Side-chain preferences of a nanobody modelled against a Synergistales acylphosphatase

The target was an acylphosphatase from Synergistales, a member of a family of small enzymes that hydrolyse acyl phosphates. The site comprised its N-terminal segment, parts of two helices with the adjoining loops and strands, and a loop near the C terminus.

The target sequence was: MGRPYEGPVLTAGRQKLLVEGRVQGVGYRRWAASCALSLGLAGWVRNLPSGAVEVQARGDTQALQKLKSLLEKGPPASRVSRVTALESPPGGEEKSFSIKYD

The starting nanobody sequence was: QGQLVESGGGLVQPGGSLRLSCADAGDGFSDYNFAWYRQAPGKERELVARISTIDFTSYADFVKGRFTISRDNAKSTLYLQMNSLKPEDTAMYYCARRRRDNVFLYYWGQGTRVTVSA

Structure prediction before any mutation:
């Protein structure tokens, strides 16, 4: 009889990503959250007053690298100019990925 | 039952190939993210490869293009094609279904043994 096993918590890193371009009002936050969840990353995405989008993600290093490359493409309605990876301070205990609204 | 059952392990010479399979008896296979992990004797369990619901994949650095993870949603089966096997790949290989309520936790299979030896 198979039972679910609780595996080790696999938190290898945390990144703060700043996404610049025509990235608000184009479905970017929903798209980013879908990508992060598909990669098994926790964290959040929000719009900034500057017009940029902020993504904070934690999880496996390879997944974080893949997320950045996906964020550089963005959804079809967006035009991403730059994605900058910034050092993030130690953060919360997110276990899933959410959208923060204005 | 929501059991994960691995198969396809065995004894193989260096440079050889194996294909591991993981059958998921649970519902909703296509809605889950999966991974392969491995554990060598005396070592901690380590990630080998992962695949998302939309077929994004990633691999541990040690894989270096030798392994390929894939999924067949119609058969509710996860695969790991392992080529150019090395003695260092000797381990118990585990299929893992990622929990949706906590992305850092998994439901595990029982494992299939891979031995790479001359």
């Amino acid at each position: 009889m198979g039972r679910p096993y609780e595996g080790p918590v696999l938190t290898a890193g945390r990144q703060k990503l700043l996404v610049e371009g025509r990235v608000q009002g184009v479905g970017y936050r929903r798209w980013a959250a879908s990508c992060a969840l598909s990669l098994g990353l926790a964290g959040w995405v929000r719009n900034l007053p500057s017009g940029a989008v902020e993504v904070q993600a934690r999880g496996d290093t390879q997944a974080l690298q893949k997320l950045k490359s996906l964020l550089e493409k963005g959804p079809p309605a967006s035009r991403v100019s730059r994605v900058t990876a910034l050092e993030s301070p130690p953060g919360g205990e997110e276990k899933s990925f959410s959208i923060k609204y204005d | 039952q929501g059991q994960l059952v691995e198969s396809g392990g065995g004894l193989v010479q260096p440079g050889g190939s194996l294909r591991l399979s993981c059958a998921d008896a649970g519902d909703g296979f296509s809605d889950y993210n999966f991974a392969w992990y491995r554990q060598a004797p005396g070592k901690e369990r380590e990630l080998v490869a992962r695949i998302s619901t939309i077929d994004f994949t990633s691999y541990a650095d040690f894989v270096k293009g030798r392994f390929t993870i894939s999924r067949d949603n119609a058969k509710s089966t996860l695969y790991l094609q392992m080529n150019s096997l090395k003695p260092e790949d000797t381990a118990m290989y585990y299929c893992a279904r990622r929990r949706r309520d906590n992305v850092f936790l998994y439901y595990w299979g029982q494992g299939t043994r891979v031995t790479v030896s001359a």

All structures and outcomes were computed rather than measured, so every effect on binding should be read as a prediction. Residues were numbered sequentially along each chain, not by an antibody scheme. Each round made one substitution in the best nanobody so far, the template, and was judged against it.

In round 1, R98L in CDR3 was predicted to be harmful. The arginine had rested against target G40, in the loop following a helix, whereas the leucine variant could not be placed reliably on the target. A purely hydrophobic side chain may have been a poor partner for the polar backbone there.

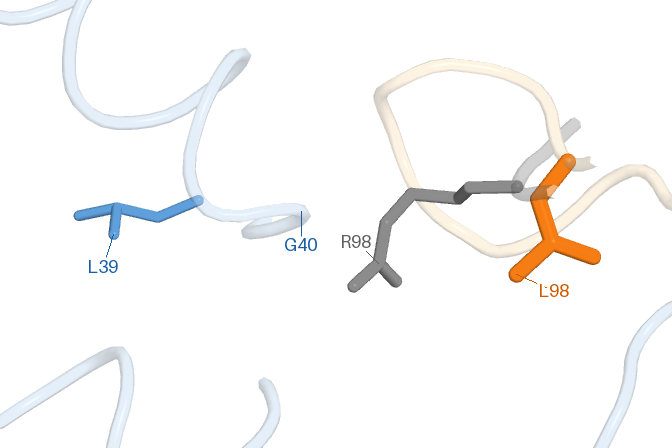
R98L is shown near target L39 and G40, with the old side chain in gray, the new one in orange and target residues in blue. These views use one predicted model apiece and draw its polar contacts as dashes; a bond that most other predictions lack is treated as absent in the text.

Round 2 tested L105H, also in CDR3, and predicted affinity fell. Leucine had lain against target E6 in the N-terminal segment. With histidine, no dependable binding arrangement emerged, leaving the cause unclear.

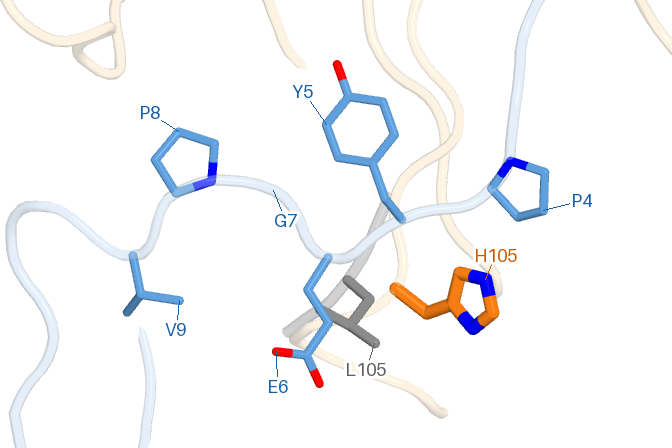
L105H is shown with target residues P4 to V9.

The CDR3 substitution Y107F was predicted to be harmless in round 3. Tyrosine had contacted target P4, and phenylalanine kept that contact while reaching G2 and R3. The hydroxyl appeared dispensable, but its removal offered no advantage and was not carried forward.

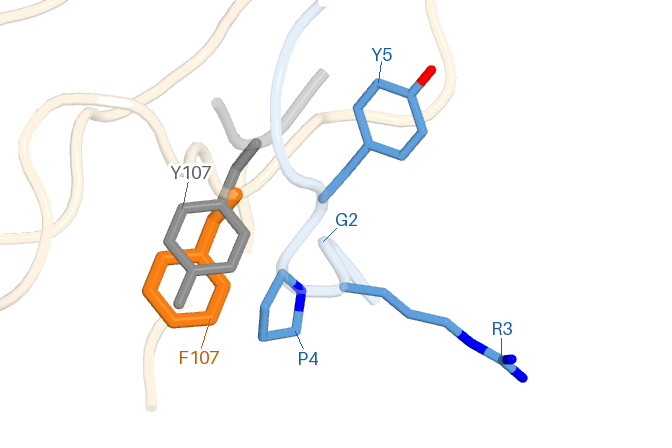
Y107F is shown beside target G2, R3, P4 and Y5.

In round 4, R98Q was expected to enhance affinity, and the variant became the template. Glutamine only grazed target G40, where arginine had packed more fully, while binder S58 gained a contact with target Q62. These contacts did not readily explain the gain, although a smaller, uncharged but still polar side chain may have fitted better beside the loop.

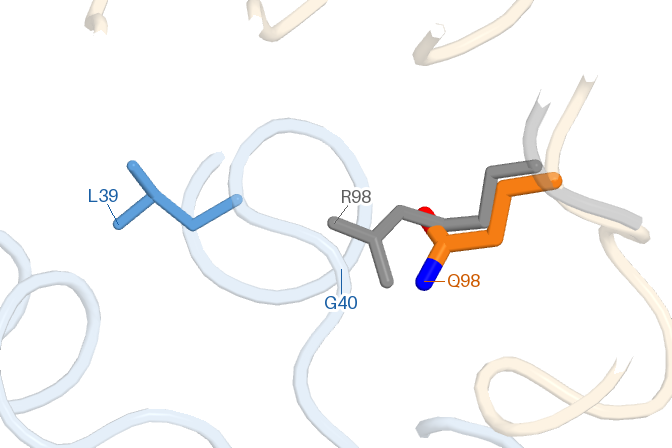
R98Q is shown next to target L39 and G40.

Round 5 introduced N33V in CDR1, and predicted affinity rose sharply. Asparagine had hydrogen-bonded to the backbone of target L37 and S38, whereas valine merely brushed S38, L39 and G40. The gains appeared in CDR2, where binder R50 formed a hydrogen bond to the backbone of target G40 and binder S52 settled against target L39. Binder T53 also exchanged a hydrogen bond to target S38 for one between their backbones. Removing the asparagine may have let CDR2 engage the end of the helix more closely. The template now carried both R98Q and N33V.

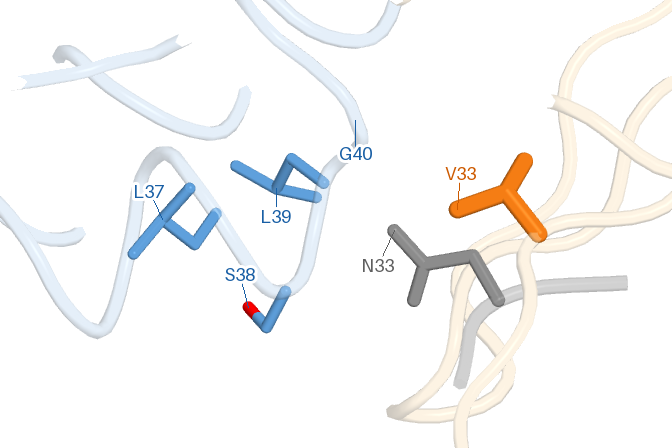
N33V is shown with target L37, S38, L39 and G40.

In round 6, F56L in CDR2 was predicted to be severely damaging. The phenyl ring had bridged both target helices, contacting L39 on one and Q62, A63 and K66 on the other. Leucine made only glancing contact with S38, L39 and L70, and the hydrogen bonds from binder R50 to target G40 and from binder S58 to target D60 disappeared. The smaller side chain apparently could not span this surface.

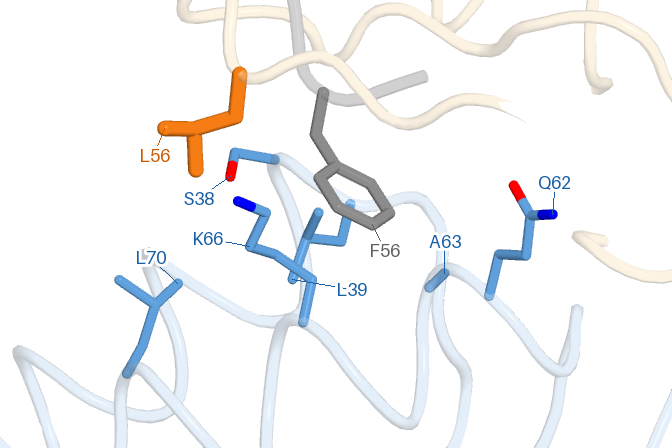
F56L is shown among target S38, L39, Q62, A63, K66 and L70.

Round 7 tried F56W, which was predicted to be tolerated but did not displace the template. Tryptophan covered the same target residues as phenylalanine. The hydrogen bonds lost with leucine were lost here too, although new contacts formed elsewhere with target L10 and S38. The comparison suggested that aromatic coverage of both helices was the important feature.

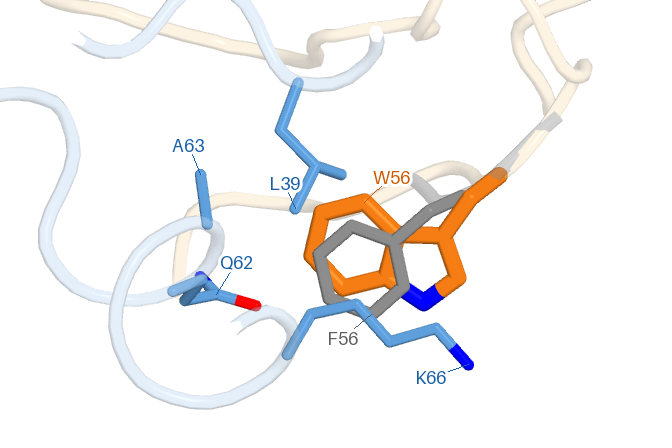
F56W is shown against target L39, Q62, A63 and K66.

The CDR2 substitution R50V, in round 8, was expected to reduce affinity greatly. Arginine had donated hydrogen bonds to the backbone of target L39 and G40 while lying against D60. Valine, short and nonpolar, could not supply those bonds, and the nanobody adopted a different pose that put this residue against target L86 and P89.

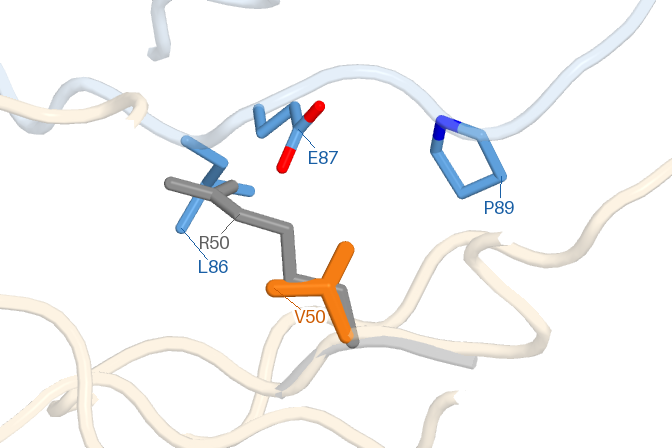
R50V is shown near target L86, E87 and P89, with the old binder laid onto the new pose.

With L105R in round 9, predicted affinity held steady. Arginine preserved leucine's contact with target E6 and added a salt bridge to it. The cost of desolvating the charges may have offset their attraction, and the template kept leucine.

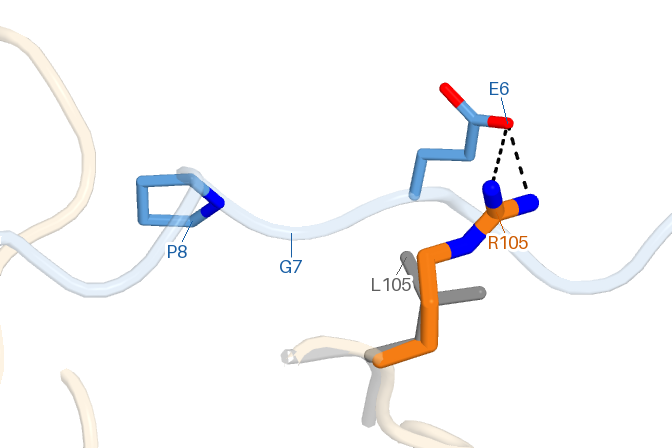
L105R is shown beside target E6, G7 and P8.

Round 10 placed S52L in CDR2, and predicted affinity fell steeply. Both side chains contacted target L39, but with leucine present, binder F56 lost its own contact with L39, and binder R50 lost its hold on target G40 and D60. The added bulk probably crowded these neighbours out of position.

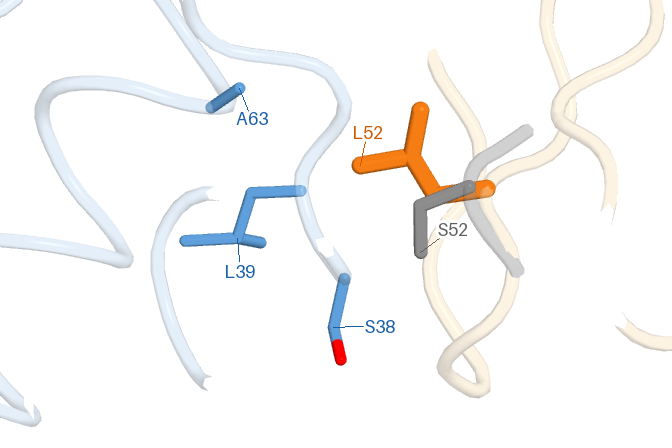
S52L is shown with target S38, L39 and A63.

In round 11, Y107F was made in the updated template and was again predicted to be harmless. The ring shifted from target P4 to G2 and R3, suggesting that the N-terminal segment offered comparable resting places. Tyrosine was retained.

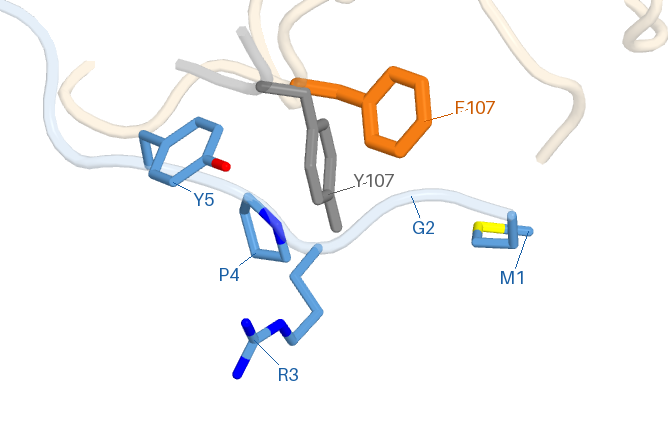
Y107F is shown alongside target residues M1 to Y5.

Y106W in CDR3 left predicted affinity essentially unchanged in round 12. Tyrosine's packing against target V9 gave way to a main-chain hydrogen bond with target Y5, an interaction that did not involve the indole ring. The exchange appeared even and was not adopted.

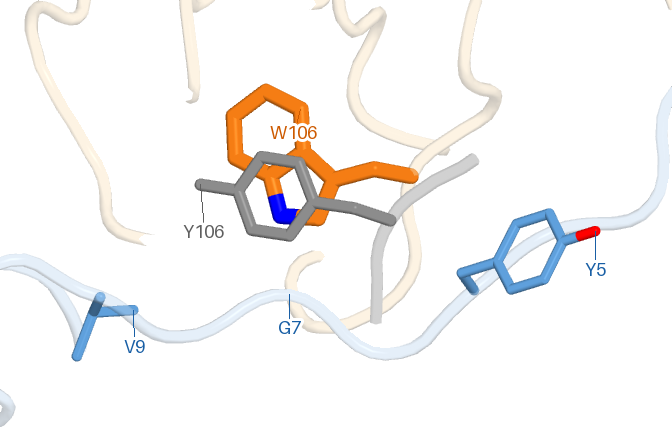
Y106W is shown near target Y5, G7 and V9.

Round 13 tested L105E, which was predicted to be tolerated, with no change of template. Glutamate contacted target Y5 instead of E6, perhaps avoiding the like charge. Since leucine, arginine and glutamate fared alike, charge seemed to matter little here, and the earlier histidine result remained unexplained.

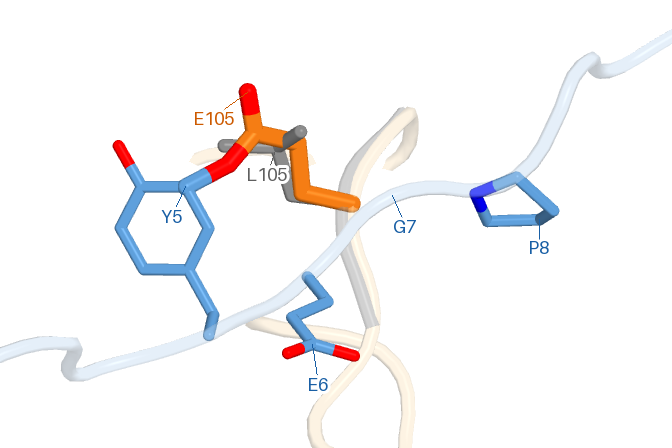
L105E is shown with target Y5, E6, G7 and P8.

In round 14, Q98L was expected to reduce affinity. In the current template, glutamine both lay against target G40 and hydrogen-bonded to its backbone. Leucine kept only the packing, and contacts elsewhere with target E6, D60 and A63 were traded for others with L10 and S38. As in round 1, the position seemed to need a polar group.

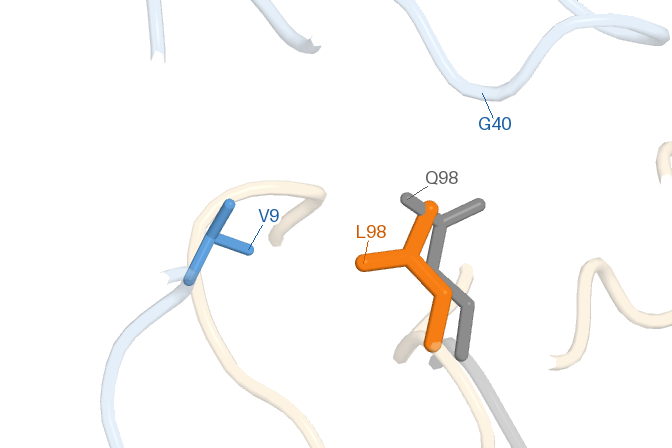
Q98L is shown with target V9 and G40.

R50L was predicted to be very harmful in round 15. Leucine made no consistent contact with the target, forfeiting arginine's hydrogen bonds to L39 and G40 and its packing against D60. Together with the valine result, this implied that a hydrophobic side chain could not replace arginine's reach and hydrogen-bond donors.

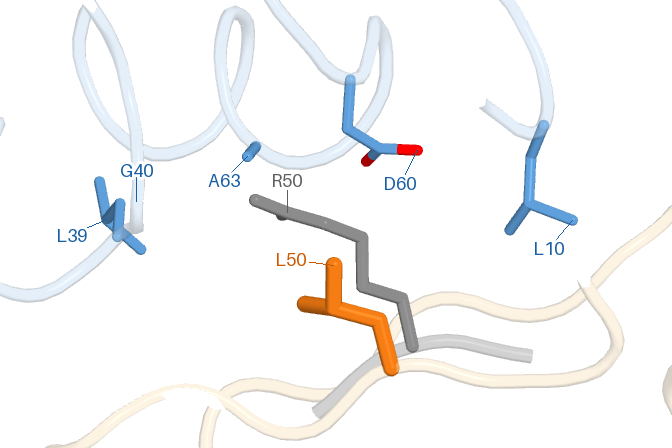
R50L is shown among target L10, L39, G40, D60 and A63.

Round 16 introduced V103Y in CDR3, and predicted affinity fell. Tyrosine retained valine's packing against target G40, L41 and A42 and its main-chain hydrogen bond with K95, and also reached L37 and S96. However, the backbone of binder R100 lost its hydrogen bond to target S96. The larger ring may have disturbed the seating of CDR3 despite touching more of the target.

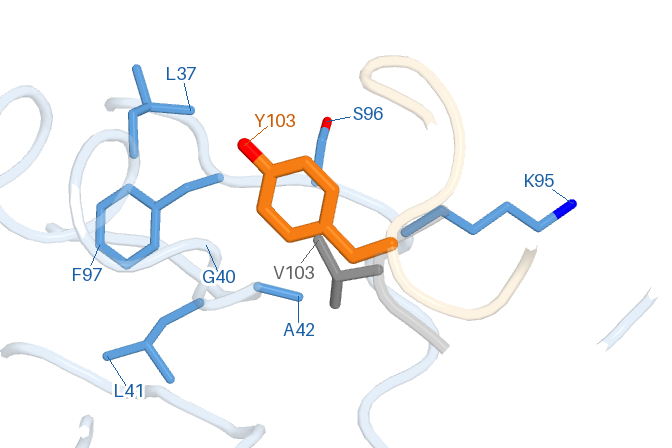
V103Y is shown with target L37, G40 to A42, and K95 to F97.

In round 17, Q98T was predicted to be damaging. Threonine lost glutamine's hydrogen bond and packing at target G40 and found no stable replacement. Binder R50 also drew away from target D60, as did binder V103 from target L41. Polarity alone seemed insufficient when the side chain was short and branched.

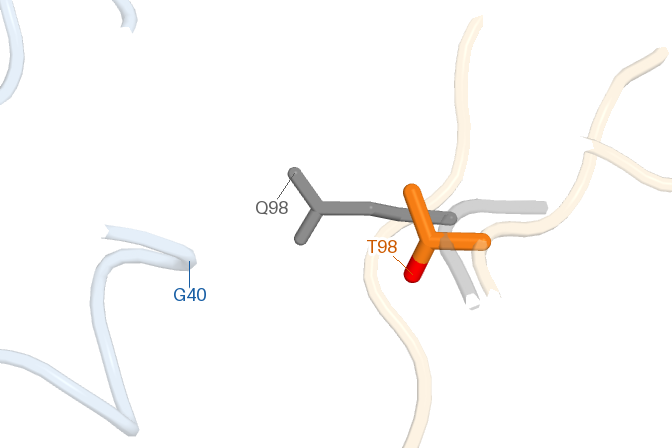
Q98T is shown beside target G40.

The best design overall was the template established in round 5, which carried N33V and R98Q and was predicted to bind far better than the starting nanobody.

Its sequence was: QGQLVESGGGLVQPGGSLRLSCADAGDGFSDYVFAWYRQAPGKERELVARISTIDFTSYADFVKGRFTISRDNAKSTLYLQMNSLKPEDTAMYYCARQRRDNVFLYYWGQGTRVTVSA

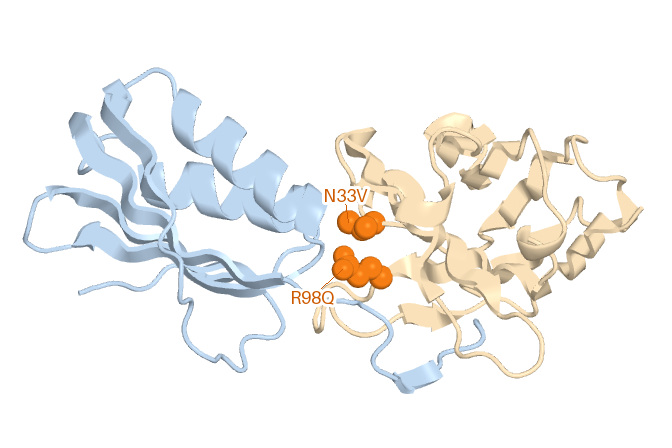
The whole final complex is shown with the target in pale blue, the binder in pale orange and the side chains changed by N33V and R98Q as orange spheres.

Taken together, the predictions favored a binder that gripped the helix end and loop at target S38 to G40 with both CDR2 and CDR3. In CDR2, this meant arginine at position 50 to bond with the target backbone, a small residue such as serine at 52, and an aromatic ring at 56 to bridge the helices. In CDR3, they favored the long, neutral, polar glutamine at 98 and a compact valine at 103, with F104 lying against target L10, A42 and R58, although that position was never varied. In CDR1, valine was preferred to asparagine at 33, apparently because it let CDR2 make better contacts.

Binder positions 105 to 107, facing the target's N-terminal segment, were more permissive apart from histidine at 105, but yielded no predicted gain even from a salt bridge. The predictions argued against aliphatic replacements at 50 and 56, leucine or threonine at 98, and extra bulk at 52 or 103.